The target is L-rhamnose mutarotase, a bacterial enzyme that interconverts the α and β forms of the sugar rhamnose. The site combines a helical surface with a neighbouring loop and part of a strand.

Target sequence: MPAPRTPRRVASVIRLRPEHAERYRELHRAVPGPVLDALSRAHVTNYSIFLRDHTLFAYFEYTGDDYEADMAAIAADPETQQWWTLTDPCQQPLDSAQPGERWVTGAELFPLY

Starting binder, a nanobody of 122 residues: EVQLQASGGGFVQPGGSLRLSCAASGATSSISVVGWFRQAPGKEREFVSAIIIKGSDSHYYADSVKGRFTISRDNSKNTVYLQMNSLRAEDTATYYCAWFGFTEERGRFAYWGQGTQVTVSS

Structure prediction before any mutation:
């Protein structure tokens, strides 16, 4: 019996621009099927986005073998890129984000399986 | 940090051709994807094309440009090209390139070049 694959857990944060908050909520009522398919092909599961005040928190699990290759495939997907042109303007990276970053990844402090 | 220089825009008649270039300098080792985007005044930015530059060179195109535009790169230089043939008035826009990378520490990050204007007009 193969051992269960331990998923990589990724949690990240970005701010939601107040003038775009309603648009952002509306967009996420019906995320396009092809965008969901791209995430599934990249072995992304248990993906959730939470909003508190103007802060967005994302969490997902990754079970693939090559994280960089799978993330590159997501970014090269035309439907995903078109989706990001709608969602990216609604977001504001944290002041602590490095150049080019959008979502800032958090360190995992406490896992309970 | 990556710096990007996009160039090659200009005026062209319908049916004509242009080649855009996007040259990168700096620390490019974690860059995996290069994309071209365009934005006309009063419209949202639109995806045009992407190439995966790490590993095999997979190419992707928006439906509106398939068969007319070709993305490519020069491995001896950090430069990506967009060959635009059979240009139409609706291709008029400012064109931007972006370089995307991924690491465990940063997730998705992107560097954007300054735009280059493409105008297709009789």
């Amino acid at each position: 019996m193969p051992a269960p694959r331990t998923p990589r857990r990724v949690a990240s944060v970005i701010r939601l621009r107040p003038e775009h908050a309603e648009r952002y909520r509306e967009l996420h009522r019906a995320v396009p099927g092809p965008v969901l398919d791209a995430l599934s092909r990249a072995h992304v599961t248990n993906y959730s986005i939470f909003l508190r005040d103007h802060t967005l928190f994302a969490y997902f699990e990754y079970t693939g073998d090559d994280y960089e290759a799978d993330m590159a495939a997501i970014a090269a997907d035309p439907e995903t890129q078109q989706w990001w042109t709608l969602t990216d303007p609604c977001q504001q990276p944290l002041d602590s984000a490095q150049p080019g970053e959008r979502w800032v990844t958090g360190a995992e402090l406490f896992p309970l399986y | 940090e990556v710096q990007l220089q996009a160039s090659g825009g200009g005026f062209v008649q319908p049916g004509g051709s242009l080649r855009l270039s996007c040259a990168a300098s700096g620390a490019t080792s974690s860059i995996s994807v290069v994309g071209w985007f365009r934005q006309a005044p009063g419209k949202e930015r639109e995806f045009v094309s992407a190439i995966i530059i790490k590993g095999s060179d997979s190419h992707y195109y928006a439906d509106s440009v398939k068969g007319r535009f070709t993305i490519s790169r020069d491995n001896s230089k950090n430069t990506v090209y967009l060959q635009m043939n059979s240009l139409r008035a609706e291709d008029t826009a400012t064109y931007y390139c972006a370089w995307f990378g991924f690491t465990e520490e940063r997730g998705r990050f992107a560097y954007w070049g300054q735009g280059t204007q493409v105008t297709v007009s009789s």

Residues are numbered sequentially along each chain, not by an antibody scheme. All structures and changes in binding described here come from computation, not experiment. The binder's framework and first two binding loops, CDR1 and CDR2, lie against the target's helices, while CDR3 reaches from those helices to the loop around Gly100. Each variant is made from, and compared with, the best design so far, called the current lead.

The predicted effect of V33F with F109Y is that binding gets much weaker. In CDR1, Val33 fits against the target's Ala72, Ala75 and Ala76; phenylalanine loses Ala72, and the binder's Phe100 loses the target's Gln81. In CDR3, Tyr109 keeps the contacts that Phe109 makes with the target's Gly100 and Glu101. Crowding at position 33 is a plausible cause, although the pair does not isolate it.

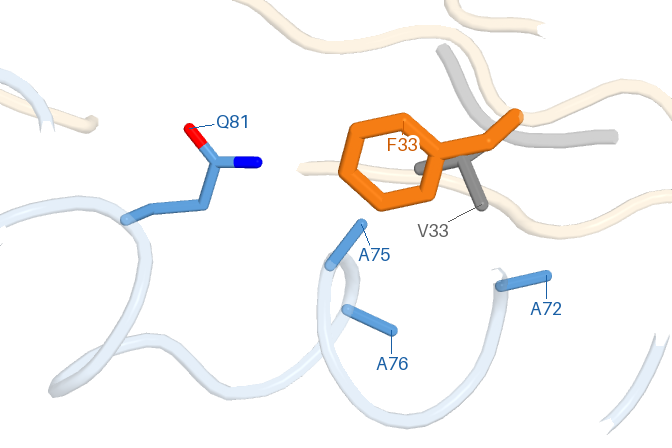
V33F beside the target's Ala72, Ala75, Ala76 and Gln81, with the old side chain gray, the new one orange and target residues blue. Only one of the repeated predictions is pictured each time, with dashes for its possible hydrogen bonds; the text follows the consensus of the predictions, so the two can differ.

A50Y probably leaves the binder holding the target far less tightly. Ala50, in CDR2, rests against the target's Ala76, whereas the tyrosine variant cannot be placed reliably on the target. Two alanines in contact imply a close approach of the backbones, with little room for a ring.

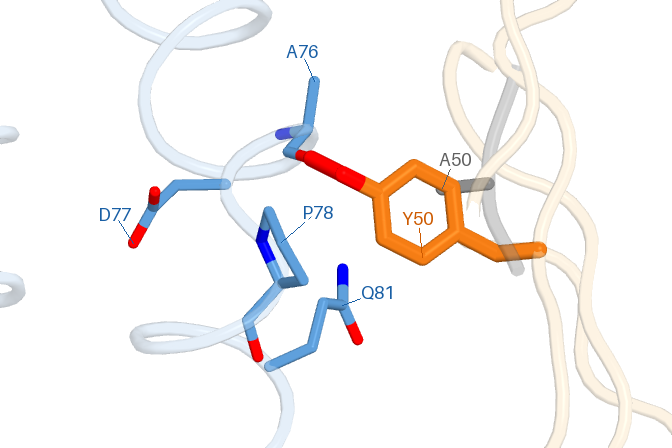
A50Y with the target's Ala76, Asp77, Pro78 and Gln81.

Bearing I52F and F100H, the binder is predicted to bind much less strongly. Ile52 of CDR2 originally meets the target's Ala76, and Phe100 of CDR3 meets Gln81. The variant has no dependable modelled position. Either extra bulk at 52 or a more polar ring at 100 could be responsible.

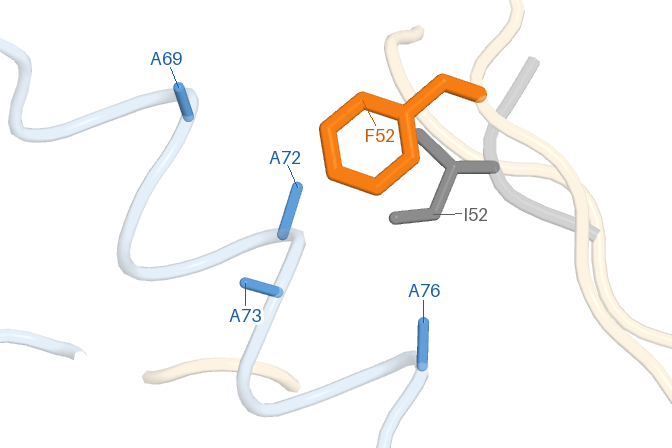
I52F with the target's Ala69, Ala72, Ala73 and Ala76.

The variant with F102I and R106Y, both in CDR3, is computed to bind about as tightly as the current lead. Phe102 spans the target's Met71, Ala72 and Ala75, but isoleucine retains only Met71. Arg106 hydrogen-bonds to the backbone of the target's Pro99 and lies against Glu101, whereas tyrosine merely grazes Glu101 and Thr105. New contacts from the binder's Arg108 to Arg102 and from Phe109 to Gln98 may compensate.

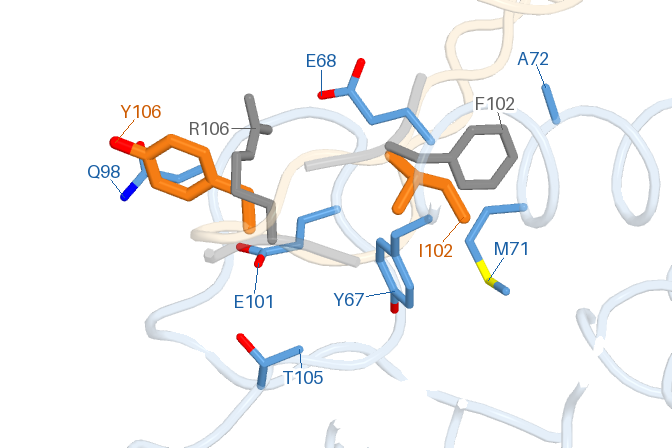
F102I and R106Y amid target residues including Met71, Ala72, Glu101 and Thr105.

If the binder is given F102I alone, it will likely bind no differently. Isoleucine again keeps only Met71, and the binder's Tyr111 loses the target's Pro99. The ring at 102 therefore seems dispensable, and comparison with the preceding variant suggests that R106Y is also roughly neutral.

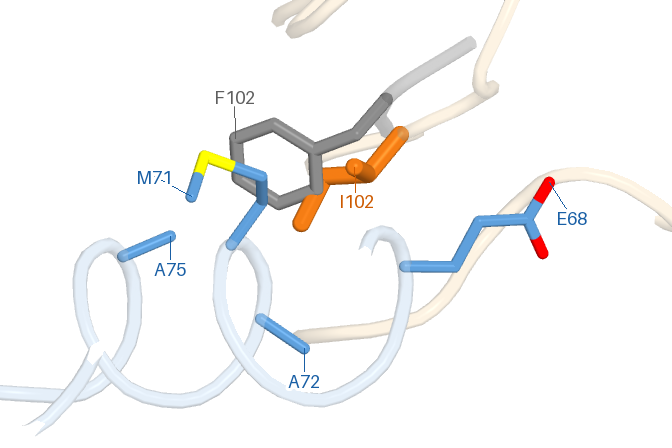
F102I with the target's Glu68, Met71, Ala72 and Ala75.

The expected effect of F102Y with R106Y is that binding gets neither stronger nor weaker. Tyr102 gives up the target's alanines, keeps Met71, and both touches and hydrogen-bonds to Tyr67. Tyr106 lies against the target's Gln98 and Glu101 but lacks the bond to Pro99. A new hydrogen bond need not be a net gain, since it can come at the expense of other contacts and of bonds to water.

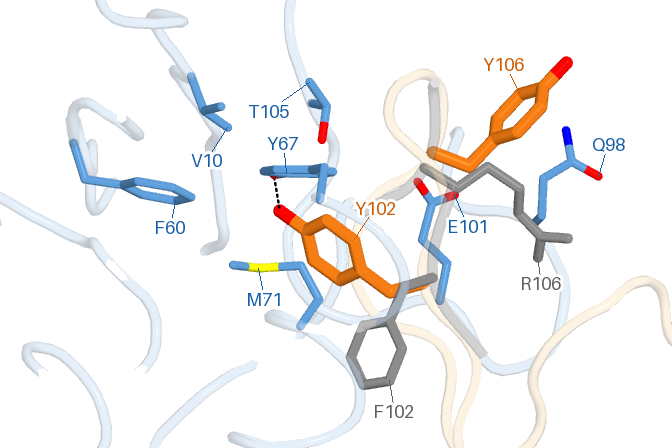
F102Y and R106Y amid target residues including Tyr67, Met71, Gln98 and Glu101.

Together, the CDR3 substitutions T103S and A110V probably leave the binder gripping the target more tightly. Residue 103 only brushes the target's Tyr67 before and after, and residue 110 keeps its backbone hydrogen bond to the backbone of the target's Gly100. These contacts do not explain the gain. Valine favors an extended backbone and might steady that pairing, but neither substitution is tested alone. This variant becomes the current lead.

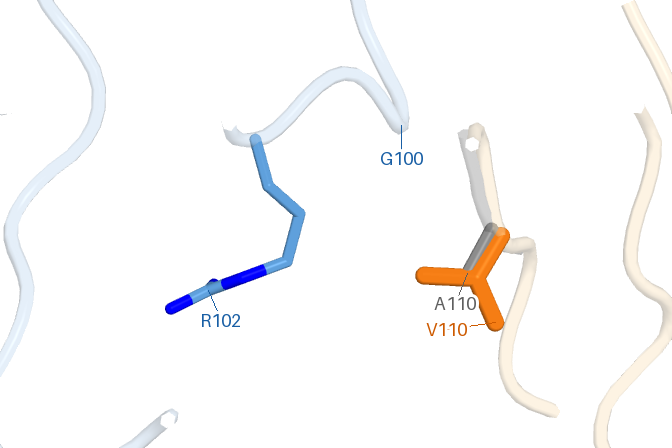
A110V with the target's Gly100 and Arg102.

Bearing S58E and F109Y, the binder is predicted to bind more strongly. Position 58, in CDR2, makes no lasting contact as either residue. Tyr109 covers the target's Gly100 and Glu101 as phenylalanine does, and the binder's Ile31 gains a contact with Ala69. The source of the improvement is unclear, but both substitutions are carried forward. Since Tyr109 is acceptable here, suspicion for the earlier loss falls more heavily on V33F.

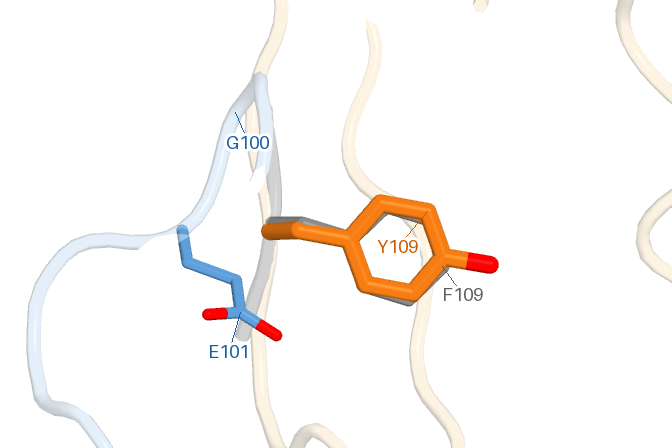
F109Y with the target's Gly100 and Glu101.

The variant with E104D and R108T, both in CDR3, is modelled as binding about as tightly as the current lead. Asp104 preserves the salt bridge from Glu104 to the target's Arg8, but loses the backbone hydrogen bond there and the contact with Tyr67, and sits near the like-charged Glu68. Thr108 gives up the arginine's contact with the target's Trp84 and its salt bridge to Asp88, while removing a positive charge from beside Arg102. Relief of that repulsion may offset the losses.

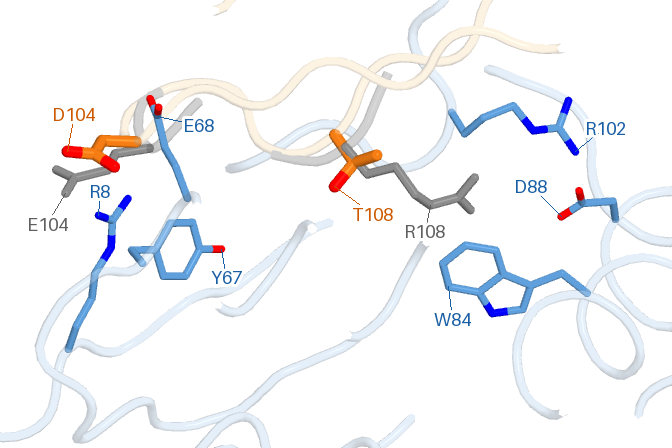
E104D and R108T with the target's Arg8, Tyr67, Glu68, Trp84, Asp88 and Arg102.

If the binder is given S103K, it is expected to bind no differently. Serine skims the target's Tyr67 and Glu68, while lysine skims Gln98 instead. Elsewhere, the binder's Phe100 reaches Ala75, and Arg106 and Tyr109 gain hydrogen bonds to Thr105 and Gln98, although Glu104 loses Tyr67. Position 103 appears too peripheral for this substitution to matter.

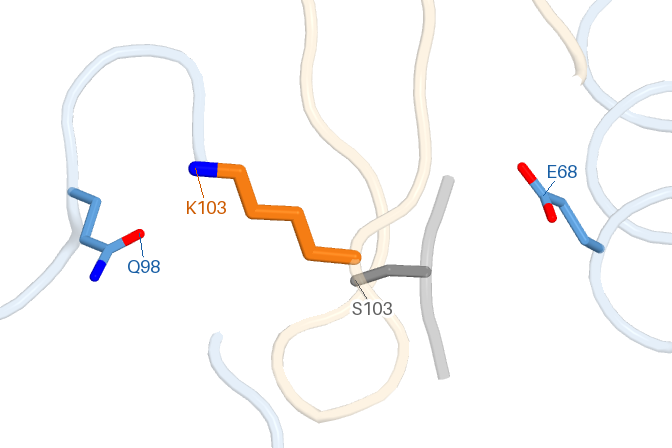
S103K with the target's Glu68 and Gln98.

The likely effect of Y109S is that binding gets weaker. The tyrosine ring lies across the target's Gly100 and Glu101, which serine scarcely reaches, and new backbone hydrogen bonds from the binder's Gly107 and Arg108 accompany losses at Ile31, Arg45 and Glu104. Glycine leaves the target's backbone exposed, offering a flat surface that plausibly suits an aromatic ring.

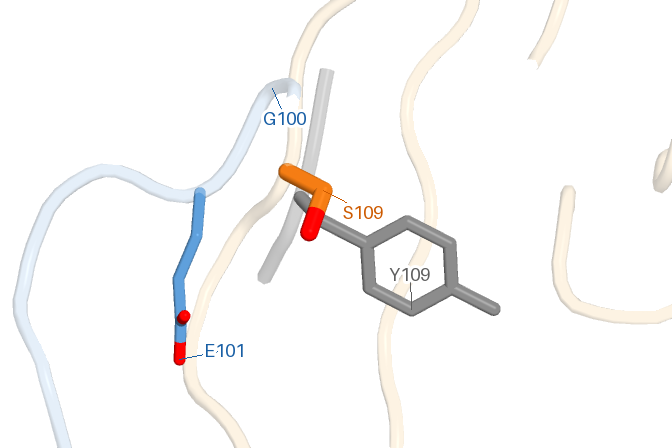
Y109S with the target's Gly100 and Glu101.

G107W with Y109T probably leaves the binder less tightly bound. Gly107, in CDR3, has only a glancing contact with the target's Tyr67, whereas tryptophan reaches the target's Phe60 and Trp103. Thr109 keeps Gly100 but loses Glu101. The binder's Lys54 gains a salt bridge to Glu68, while Glu104 loses its own to Arg8. The result fits a preference for a ring at 109, though the tryptophan may also disturb the loop.

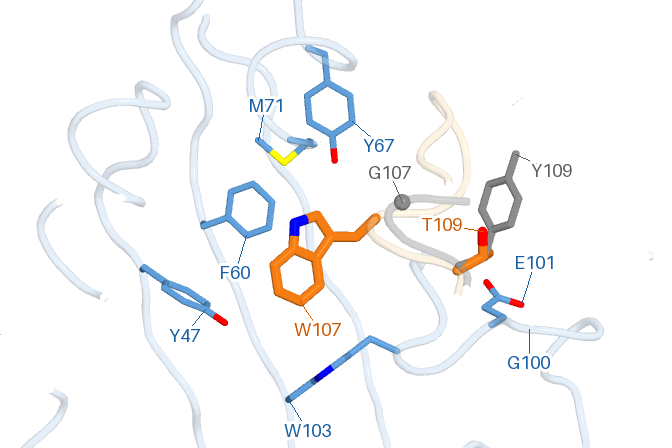
G107W and Y109T amid target residues including Phe60, Gly100, Glu101 and Trp103.

Bearing I52W and Y111E, the binder is computed to bind far less strongly. Trp52 touches the target's Ala73 in place of the Ala72 and Ala76 contacted by isoleucine. At the end of CDR3, Tyr111 covers the target's Pro99 and Gly100 and hydrogen-bonds to the Pro99 backbone, whereas glutamate hardly meets either. Both changes could hurt, since the helix may not accommodate an indole, and a carboxylate cannot accept a hydrogen bond from a proline backbone or cover it as a ring does.

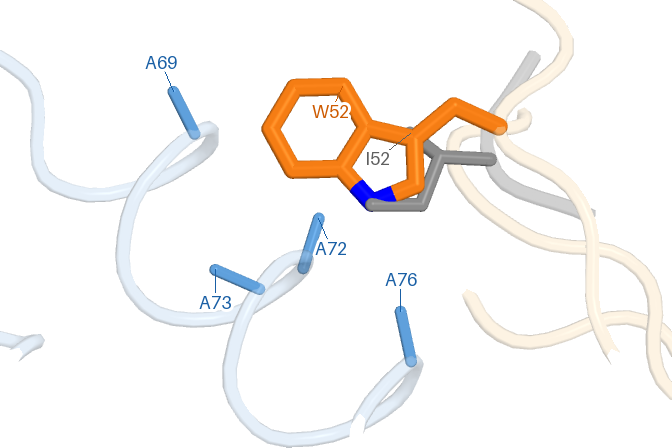
I52W with the target's Ala69, Ala72, Ala73 and Ala76.

The variant with F100D and R106P is predicted to bind far less tightly than the current lead. Asp100 loses the phenylalanine's contact with the target's Gln81. Pro106 forfeits the arginine's hydrogen bond to Pro99 and salt bridge to Glu101, meeting the target's Phe60 and Met71 instead, and the whole binder shifts. Because tyrosine is tolerated at 106, loss of the arginine alone is an unlikely explanation. Proline's backbone constraint or the charge replacing the ring at 100 is more plausible.

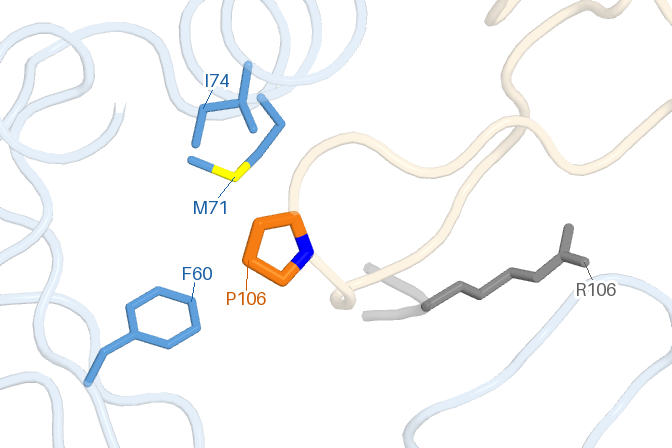
R106P with the target's Phe60, Met71 and Ile74, the old binder overlaid on the new pose.

If the binder is given I31R and S103N, it will likely bind no differently. In CDR1, Arg31 keeps the isoleucine's contacts with the target's Glu68 and Ala69, adds Ala72, and forms a salt bridge with Asp66. Asn103 remains at the margin, near Tyr67. Salt bridges exposed to water often contribute little, which may be the case here.

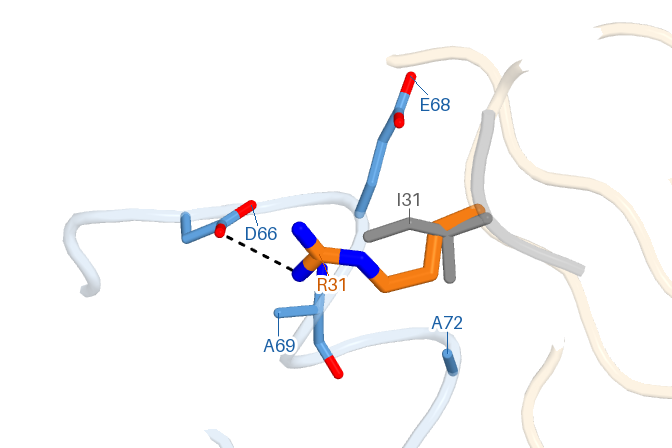
I31R with the target's Asp66, Glu68, Ala69 and Ala72.

The predicted effect of G101K is that binding gets stronger, and the substitution is kept. Neither glycine nor lysine at this CDR3 position contacts the target consistently. Around it, the binder's Phe100 gains Ala75, Arg106 and Tyr109 hydrogen-bond to Thr105 and Gln98, and Arg108 no longer sits close to the target's Arg102, while Arg45 and Glu104 each give up a contact. The same new contacts appear with S103K without benefit, so they are not a sufficient explanation. Replacing a flexible glycine may steady the loop, or the added charge may suit the acidic residues of the site.

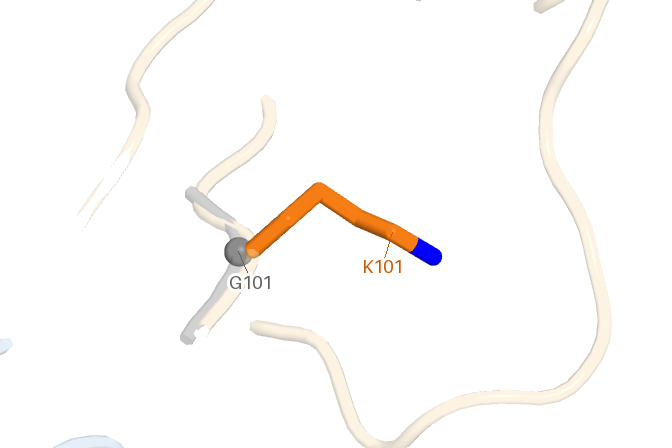
G101K, with no target residue close enough to be drawn.

The best design overall carries S58E, G101K, T103S, F109Y and A110V. It is predicted to bind far better than the starting nanobody, with a confidently modelled interface.

Final sequence: EVQLQASGGGFVQPGGSLRLSCAASGATSSISVVGWFRQAPGKEREFVSAIIIKGSDEHYYADSVKGRFTISRDNSKNTVYLQMNSLRAEDTATYYCAWFKFSEERGRYVYWGQGTQVTVSS

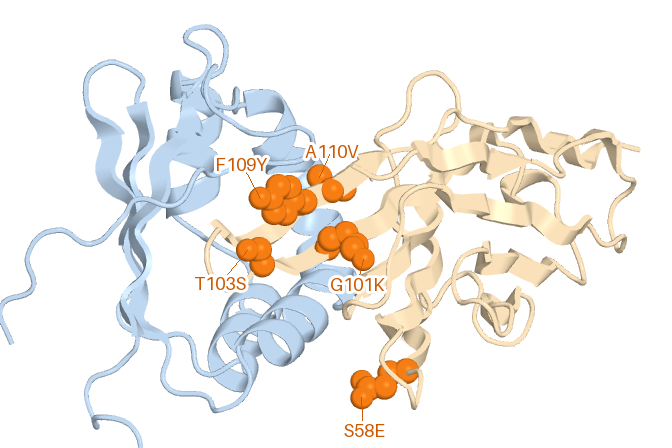
The final complex, with the target pale blue, the binder pale orange and the side chains that differ from the start as orange spheres.

Against this target, the predictions favor compact nonpolar side chains facing the helix at Ala72, Ala75 and Ala76. The binder's Val33, Ala50 and Ile52 fill this role, with framework residues Phe37, Phe47 and Tyr60 extending the contact toward Pro78 and Gln81. Aromatic replacements are best avoided at 33, 50 and 52, although only position 50 is tested alone. The binder's Phe100 is worth keeping, since both polar replacements occur in variants with much weaker predicted binding.

At the target's loop from Pro99 to Glu101, the predictions favor an aromatic ring at binder position 109 and, less certainly, at 111, with valine at 110 maintaining the backbone hydrogen bond between them. Position 102 accepts several side chains able to reach Met71, and either acidic residue at 104 pairs with the target's Arg8. Positions 31, 103, 106 and 108 tolerate some change, though proline at 106 is suspect. Lysine is favored over glycine at 101 despite making no steady contact, so the residues that shape CDR3 deserve attention alongside those that touch the target.